A nanobody against an ACT domain protein from Blastomonas

The starting design is a 121-residue nanobody that sits across a helix of its target, an ACT domain protein from Blastomonas, with CDR3 running along a neighbouring strand.

Target sequence: MSCENWRFEVEAMIDPQSLLRVLGYFAQRSVVPDALQMRVGDDKMTISLTVSDLARAHALIVAAKLEQIVLVQSVRLDELEQTERERAAA

Starting nanobody: QVQLQESGGGLVQPGGSLRLSCAASGRDFSIVAASWFRQAPGKEREFVATADLIDGSTFYADSVQGRFTVSRDNAKNTVYLQMNSLKPEDTAVYYCAILAREGGLVSRVYWGQGTQVTVSS

Co-folded model of the target and the binder:
Amino acid sequence: MSCENWRFEVEAMIDPQSLLRVLGYFAQRSVVPDALQMRVGDDKMTISLTVSDLARAHALIVAAKLEQIVLVQSVRLDELEQTERERAAA
Amino acid sequence: QVQLQESGGGLVQPGGSLRLSCAASGRDFSIVAASWFRQAPGKEREFVATADLIDGSTFYADSVQGRFTVSRDNAKNTVYLQMNSLKPEDTAVYYCAILAREGGLVSRVYWGQGTQVTVSS
């Protein structure tokens, strides 16, 4: 089983609960993201999370579950090389 | 972009078999992972099976381990769920989700519309 590093790009409704619900899911799985950025745009929030050492099949499960959160509009995954993960975390 | 069409559901007797299909169409993508979920009436959508289509690893929910198998047809951009030894407890709407790589290392999740599986004694 291979493990990769990932950046999850989550677009969500502008709502005080959006970040909390996304982070809560990772907490339920006992996963601590390596990095977190959140930006509020005109019509949506963007939540970017970097996660290391996650198998591709499990990354899909995570993304699919995040999309089931009612406040989440879309989820995109970027597969990262180790160097990109270290730079993103800095 | 990518559209999914699920098929293969239906009514089957306990102990029977079904094969679900999840066919992906679109331009400039490859399927890198696939998962199956199911939702029975009044219940939350639950994980059934997942596969890494690059390294071939698979994982199954305990309730289906040994009875269900995920596979793919690379030439057709199609993922399958072979369901054997079906039980009434397997009755649900089944959904496929795929991770599609669309240029570079960017990937997106796509969901199928769901297909009903009914196991009736």

Numbering is sequential along each chain and follows no antibody scheme. The binder's CDR1 and CDR2 gather around target Arg56 at one end of the helix, while framework residues Phe37, Arg45, Phe47 and Trp111 cover the helix from target Ile61 to Gln68. In CDR3, binder Leu105 and Ser107 make backbone hydrogen bonds to target Glu79 and Leu77, respectively. All structures here are predicted, and the binding outcomes are computed from them rather than measured. Every mutation is in the binder, and each mutant is built on and compared with the current lead, initially the starting design.

1. Ser107 to Pro with Arg108 to Lys, both in CDR3, is predicted to render the binder far less potent than the starting design. The mutant cannot be placed reliably on the target. Proline has no amide hydrogen and restricts the backbone, so it plausibly disrupts the pairing with target Leu77, whereas binder Arg108 only grazes target Arg76. The two mutations are not tested apart, however, and neither is kept.

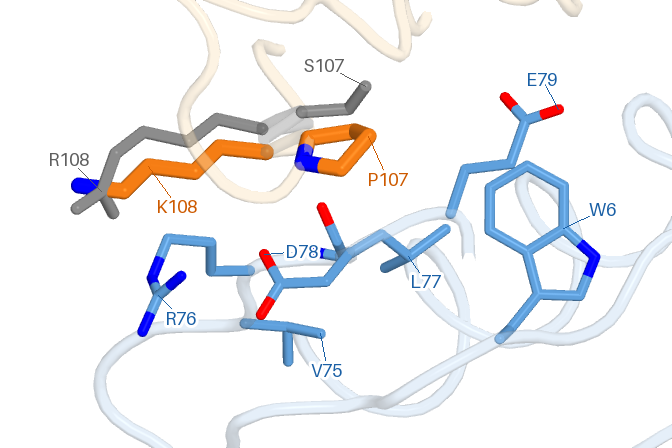
Ser107 to Pro and Arg108 to Lys laid onto the earlier pose near target Trp6, Arg76 and Leu77, with old side chains gray, new ones orange and target residues blue. In every panel, a dashed line is a polar contact in that particular model; a bond that most other predictions lack is treated as absent in the text.

2. Ser107 to Phe is modelled as stabilizing for binding, and this mutant becomes the current lead. The backbone hydrogen bond to target Leu77 survives, and the new ring lies against target Trp6. That aromatic contact probably outweighs the losses elsewhere: binder Leu99 leaves target Leu77, and binder Arg101 gives up its salt bridge to target Glu79, though it also escapes the like charge of target Arg56.

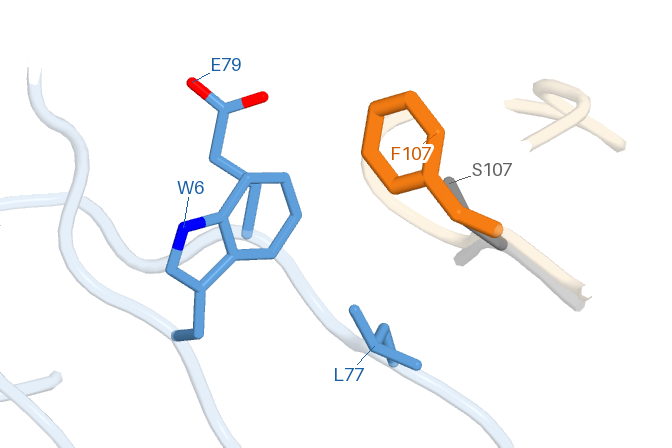
Ser107 to Phe, with target Trp6, Leu77 and Glu79.

3. Once Ser35 to Ala in CDR1 and Leu105 to Ile in CDR3 are introduced, the nanobody is predicted to bind more tightly, and both are carried forward. Binder Ala35 still meets target Leu60, now with a methyl group suited to that nonpolar neighbour. Binder Ile105 keeps its hold on target Glu79 and also reaches Asp78, and the salt bridge from binder Arg101 returns. The gain cannot be assigned to either mutation alone.

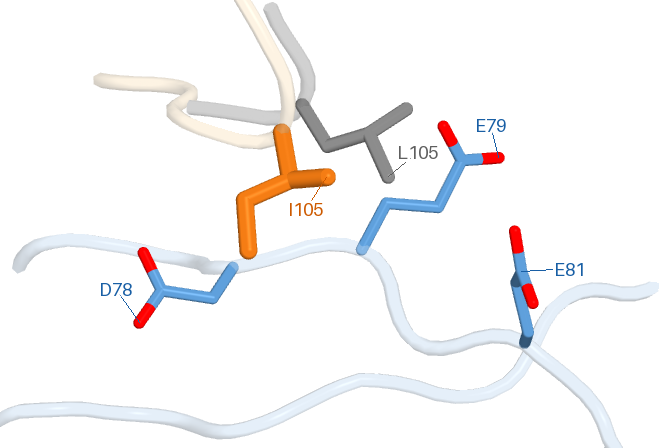
Leu105 to Ile, with target Asp78, Glu79 and Glu81.

4. Ala51 to Leu in CDR2 with Leu99 to Trp in CDR3 is computed to be strongly affinity-reducing, and the pair is dropped. No convincing complex emerges. In the current lead, binder Leu99 rests against target Leu60 and Leu77, where an indole may be too large. Binder Ala51 hardly reaches target Ala57, but enlarging it could disturb CDR2, so either change may be responsible.

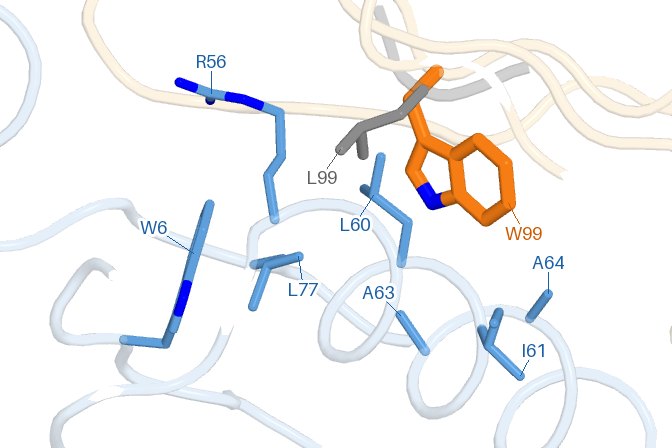
Leu99 to Trp, with target Trp6, Arg56, Leu60 and Leu77.

5. Predicted affinity after Val32 to Leu stands far below that of the current lead. This CDR1 position touches target Arg56 with either side chain, but neighbouring binder Ala33 loses its own contact with the arginine. The longer leucine may unsettle the fit around Arg56, although so small a visible change hardly explains so large a drop.

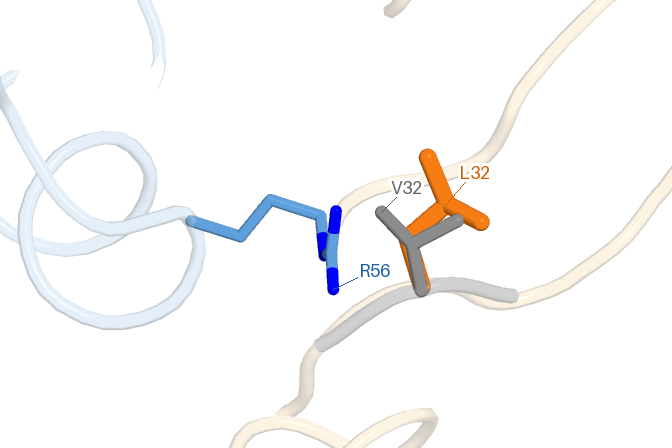
Val32 to Leu, with target Arg56.

6. For Thr50 to Leu in CDR2, the modelled consequence for complex formation is a large loss. Leucine still lies against target Ala57 and Ile61, but it cannot replace threonine's hydrogen bond to the Ala57 backbone. Binder Ala33 and Asp52 also lose packing against target Arg56, which binder Leu99 now touches, and binder Ile105 leaves target Asp78. The site appears to need the hydroxyl, the compact shape, or both.

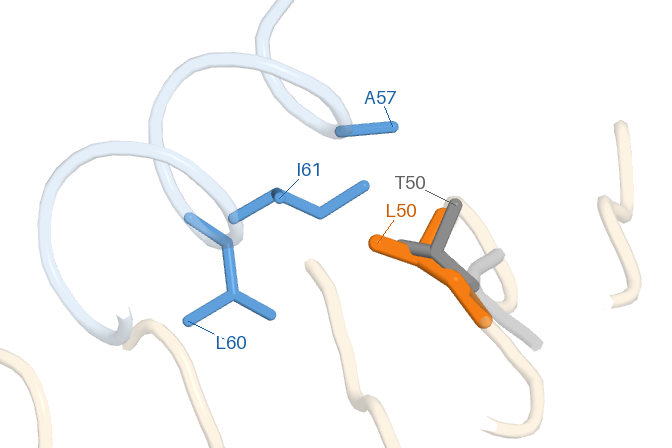
Thr50 to Leu, with target Ala57, Leu60 and Ile61.

7. Asp52 to Leu is expected to leave the binder far less potent than the current lead. The CDR2 aspartate sits against target Arg56 and forms a salt bridge with it, and the mutant has no dependable bound model. The likely reason is that leucine, though similarly branched, offers nothing to balance the arginine's charge as the binder closes around it.

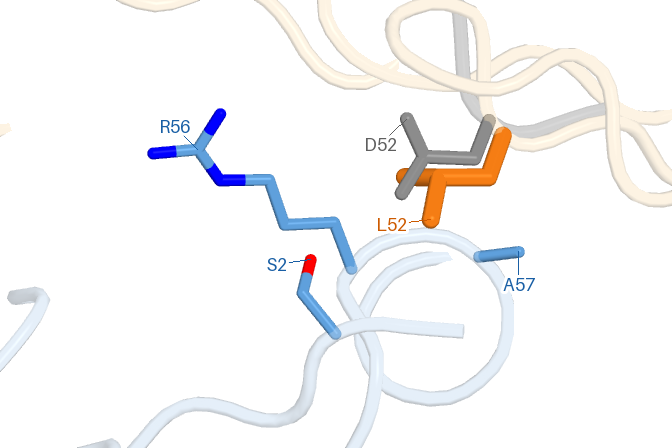
Asp52 to Leu, with target Ser2, Arg56 and Ala57.

8. For Phe107 to Ala, the computed verdict is strongly destabilizing for binding. The backbone still pairs with target Leu77, but the contacts that the ring makes in the current lead, with target Trp6 and Glu79, disappear. Binder Ile105 also stops packing against target Asp78 and Glu79, and binder Arg101 comes close to target Arg56. Binder Leu99 picks up a contact with Trp6, apparently a poor substitute for the ring.

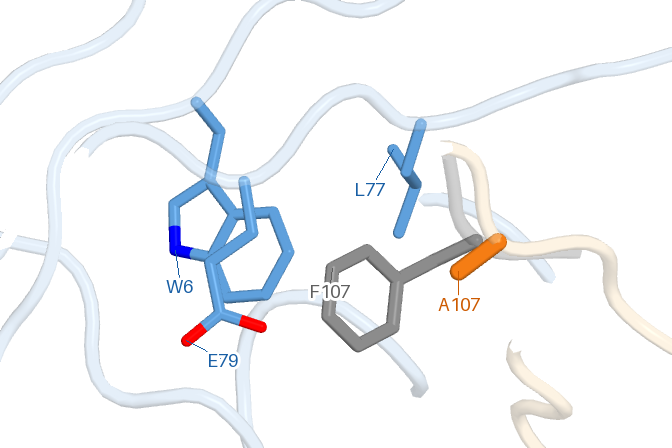
Phe107 to Ala, with target Trp6, Leu77 and Glu79.

9. With Val109 to Leu in CDR3, the nanobody becomes a weaker binder in the prediction. Valine touches target Leu60 and Ala63, and leucine extends this patch to Ala64. Meanwhile, binder Arg45 loses its backbone hydrogen bond to target Lys65 and its contact with Gln68. The local gain may therefore come at the expense of how the framework sits on the helix.

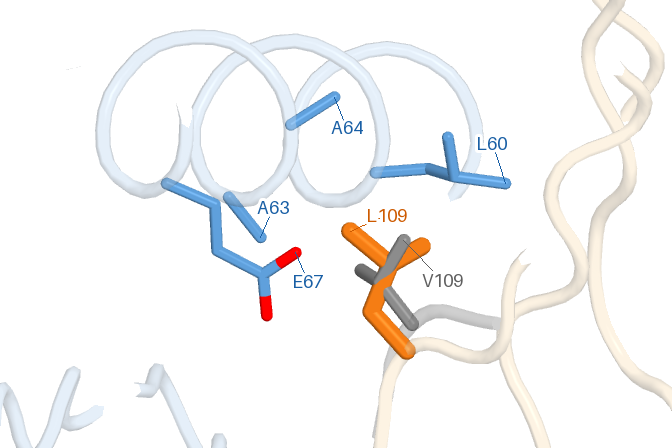
Val109 to Leu, with target Leu60, Ala63, Ala64 and Glu67.

10. Ile54 to Val in CDR2 is modelled as roughly affinity-neutral, so the current lead keeps isoleucine. The shorter side chain still reaches target Arg56, and binder Ser57 gains a contact with target Met1. Either branched, nonpolar residue seems able to cover this side of the arginine.

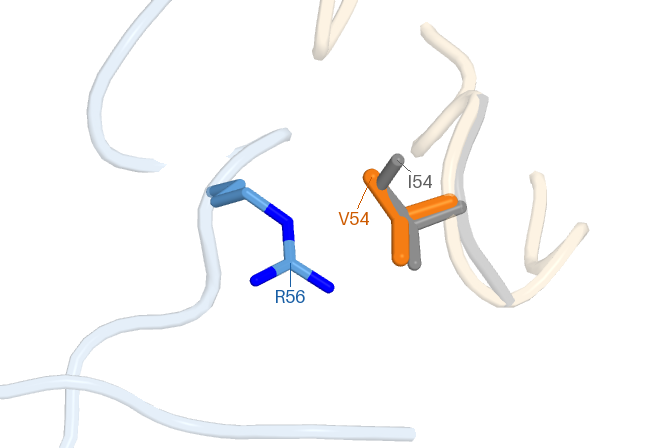
Ile54 to Val, with target Arg56.

11. Computed affinity after Phe107 to Ser, a return to the starting residue, stands below that of the current lead. Serine preserves the backbone hydrogen bond to target Leu77 but leaves Trp6 and Glu79 without the ring. Binder Val109 also loses target Ala63, and binder Arg101 again approaches target Arg56. This supports a contribution from the phenyl group beyond the backbone pairing.

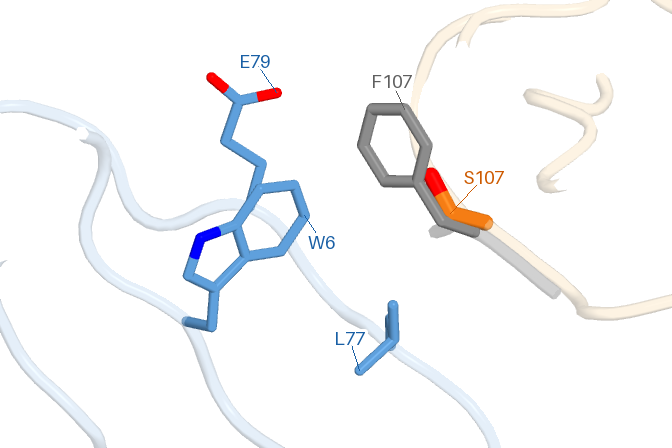
Phe107 to Ser, with target Trp6, Leu77 and Glu79.

12. Ile31 to Glu in CDR1 brings a predicted gain in complex formation, and the mutant becomes the current lead. Neither residue makes a consistent contact with the target, and the only change noted elsewhere is that binder Ile105 stops packing against target Glu79. The contacts do not explain this result. An effect on loop shape or overall charge is possible, but that is conjecture.

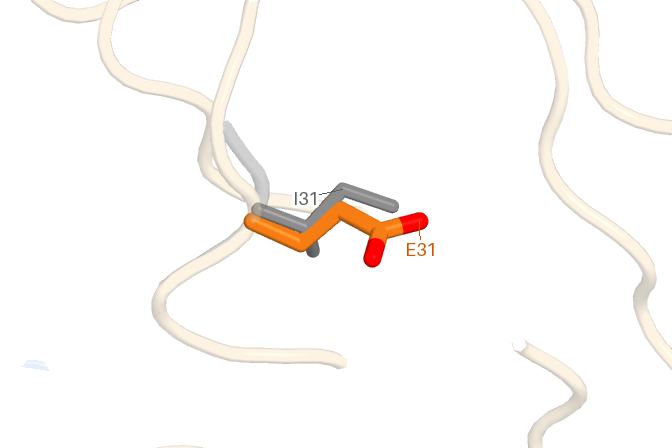
Ile31 to Glu, with no target residue near enough to be drawn.

13. Leu99 to Arg is predicted to make the binder far less potent than the current lead. Leucine occupies a nonpolar spot against target Leu60 and Leu77, and with arginine the binding mode becomes uncertain. Burying a long, charged side chain there, not far from target Arg56, would probably be costly in both shape and electrostatics.

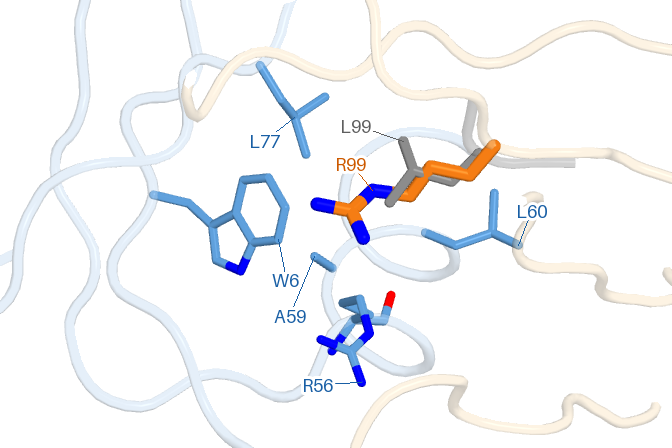
Leu99 to Arg laid onto the earlier pose, with target Trp6, Arg56, Leu60 and Leu77.

14. Ala33 to Phe in CDR1 with Phe107 to Leu in CDR3 is computed to be severely destabilizing for binding. There is no trustworthy pose to inspect. Binder Ala33 lies against target Arg56 and Leu60, where a ring may not fit, while leucine at binder position 107 would give up the aromatic face offered to target Trp6. Their separate effects are unknown, and neither is kept.

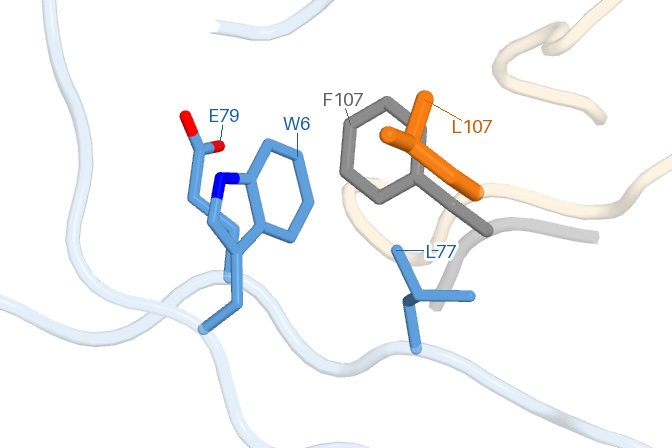
Phe107 to Leu laid onto the earlier pose, with target Trp6, Leu77 and Glu79.

15. Once Val109 to Leu is introduced, this time alongside binder Glu31, the modelled binding is neither appreciably tighter nor weaker, and valine stays. Here valine touches only target Leu60, and leucine adds Ala63 and Ala64. Binder Phe37 gains target Leu60, while binder Arg45 loses target Gln68. These changes may roughly cancel, and the contrast with mutant 9 suggests that leucine's cost depends on the surrounding design.

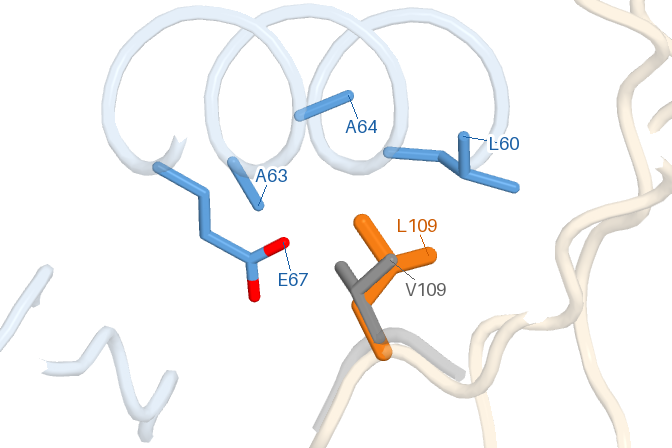
Val109 to Leu, with target Leu60, Ala63, Ala64 and Glu67.

16. Phe107 to Ser, now in the Glu31 background of the binder, is predicted to be affinity-reducing. As before, the backbone bond to target Leu77 remains, the packing against target Trp6 and Glu79 goes, and binder Arg101 ends up near target Arg56. Binder Phe59 also loses target His58. The preference for the ring thus holds in both backgrounds.

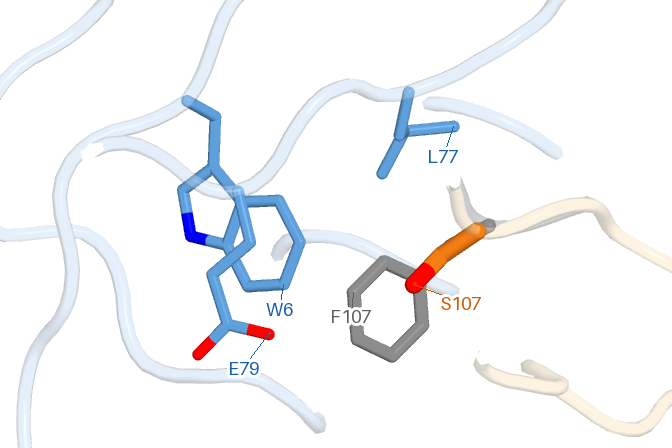
Phe107 to Ser, with target Trp6, Leu77 and Glu79.

17. Expected affinity after Leu99 to Ile falls far below that of the current lead. The mutant yields no reliable arrangement on the target, even though size and hydrophobicity are conserved. Isoleucine branches closer to the backbone, which could spoil the fit against target Leu60 and Leu77 or alter the base of CDR3. Together with the arginine and tryptophan mutants, this suggests that leucine's particular shape matters.

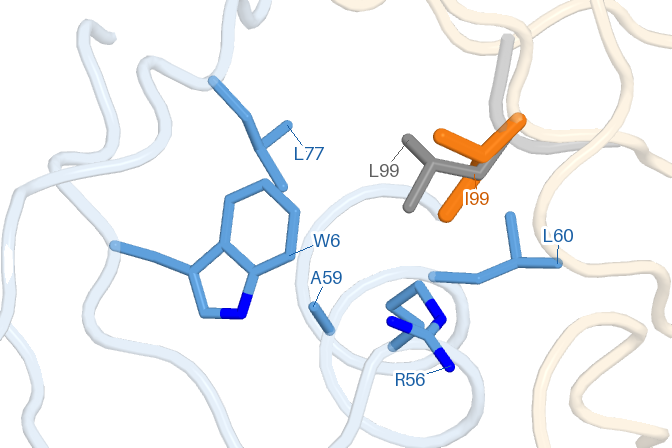
Leu99 to Ile laid onto the earlier pose, with target Trp6, Arg56, Leu60 and Leu77.

18. Val109 to Ile makes essentially no difference to modelled complex formation and is not adopted. Like leucine, isoleucine keeps target Leu60 and reaches Ala63 and Ala64 as well. Neither larger residue improves on valine, so covering more of this stretch of helix seems to bring little benefit.

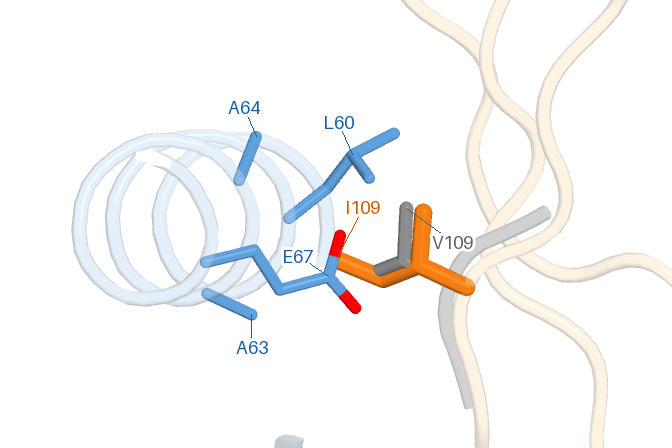
Val109 to Ile, with target Leu60, Ala63, Ala64 and Glu67.

19. Asp55 to Glu with Ser57 to Gly, both in CDR2, is predicted to leave the binder about as potent as the current lead, which is retained. The aspartate bonds to the backbone of target Ser2, whereas the longer glutamate bonds to and lies against Ser2 and forms a salt bridge with target Arg56. Glycine gives up a marginal contact with target Met1. Binder Arg108 gains a hydrogen bond to the target Val75 backbone, but binder Asp52 loses packing against Arg56, so the gains and losses may offset each other.

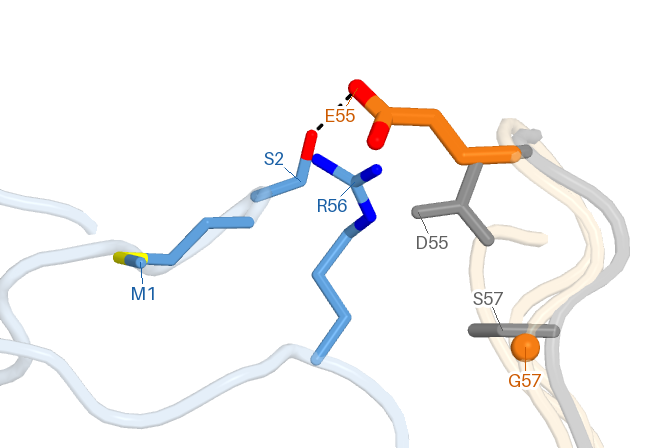
Asp55 to Glu and Ser57 to Gly, with target Met1, Ser2 and Arg56.

The best design overall is mutant 12, which carries Ile31 to Glu, Ser35 to Ala, Leu105 to Ile and Ser107 to Phe. It is predicted to bind far better than the starting design, and its interface is modelled with confidence.

Final nanobody: QVQLQESGGGLVQPGGSLRLSCAASGRDFSEVAAAWFRQAPGKEREFVATADLIDGSTFYADSVQGRFTVSRDNAKNTVYLQMNSLKPEDTAVYYCAILAREGGIVFRVYWGQGTQVTVSS

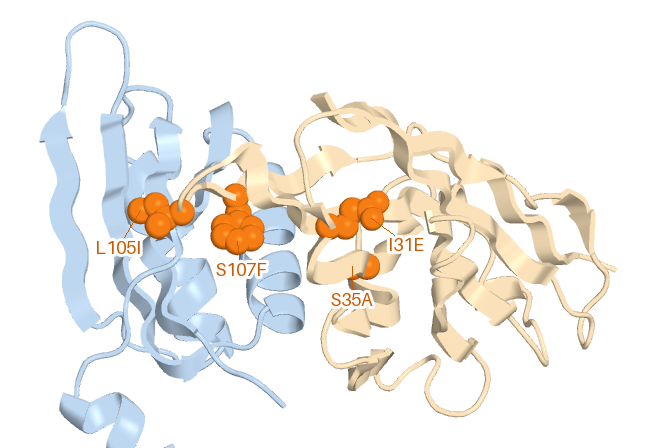
The whole final complex, with the target pale blue, the binder pale orange and the side chains that differ from the start as orange spheres.

Along the target's strand, the predictions favor a CDR3 whose backbone pairs with target Leu77 and Glu79, with phenylalanine at binder position 107 to cover target Trp6. Small residues there keep the pairing yet fare worse. Against target Leu60 and Leu77, they favor leucine at binder position 99, where even isoleucine is a poor replacement. On the helix, they favor compact polar partners: binder Asp52 for the charge of target Arg56, and binder Thr50 for the backbone of target Ala57. The binder's framework aromatics Phe37, Phe47 and Trp111 cover the rest of the helix, though no mutant tests them.

Binder Ala35 and Ile105 are favored as a pair, and Glu31 for reasons the contacts do not reveal. Binder positions 54, 55, 57 and 109 accept some conservative changes without predicted benefit. The changes to avoid in the binder are added bulk at Val32, leucine in place of Thr50 or Asp52, and a positive charge or altered branching at Leu99. Proline at 107, tryptophan at 99 and phenylalanine at 33 also look unfavorable, although each appears only alongside another mutation.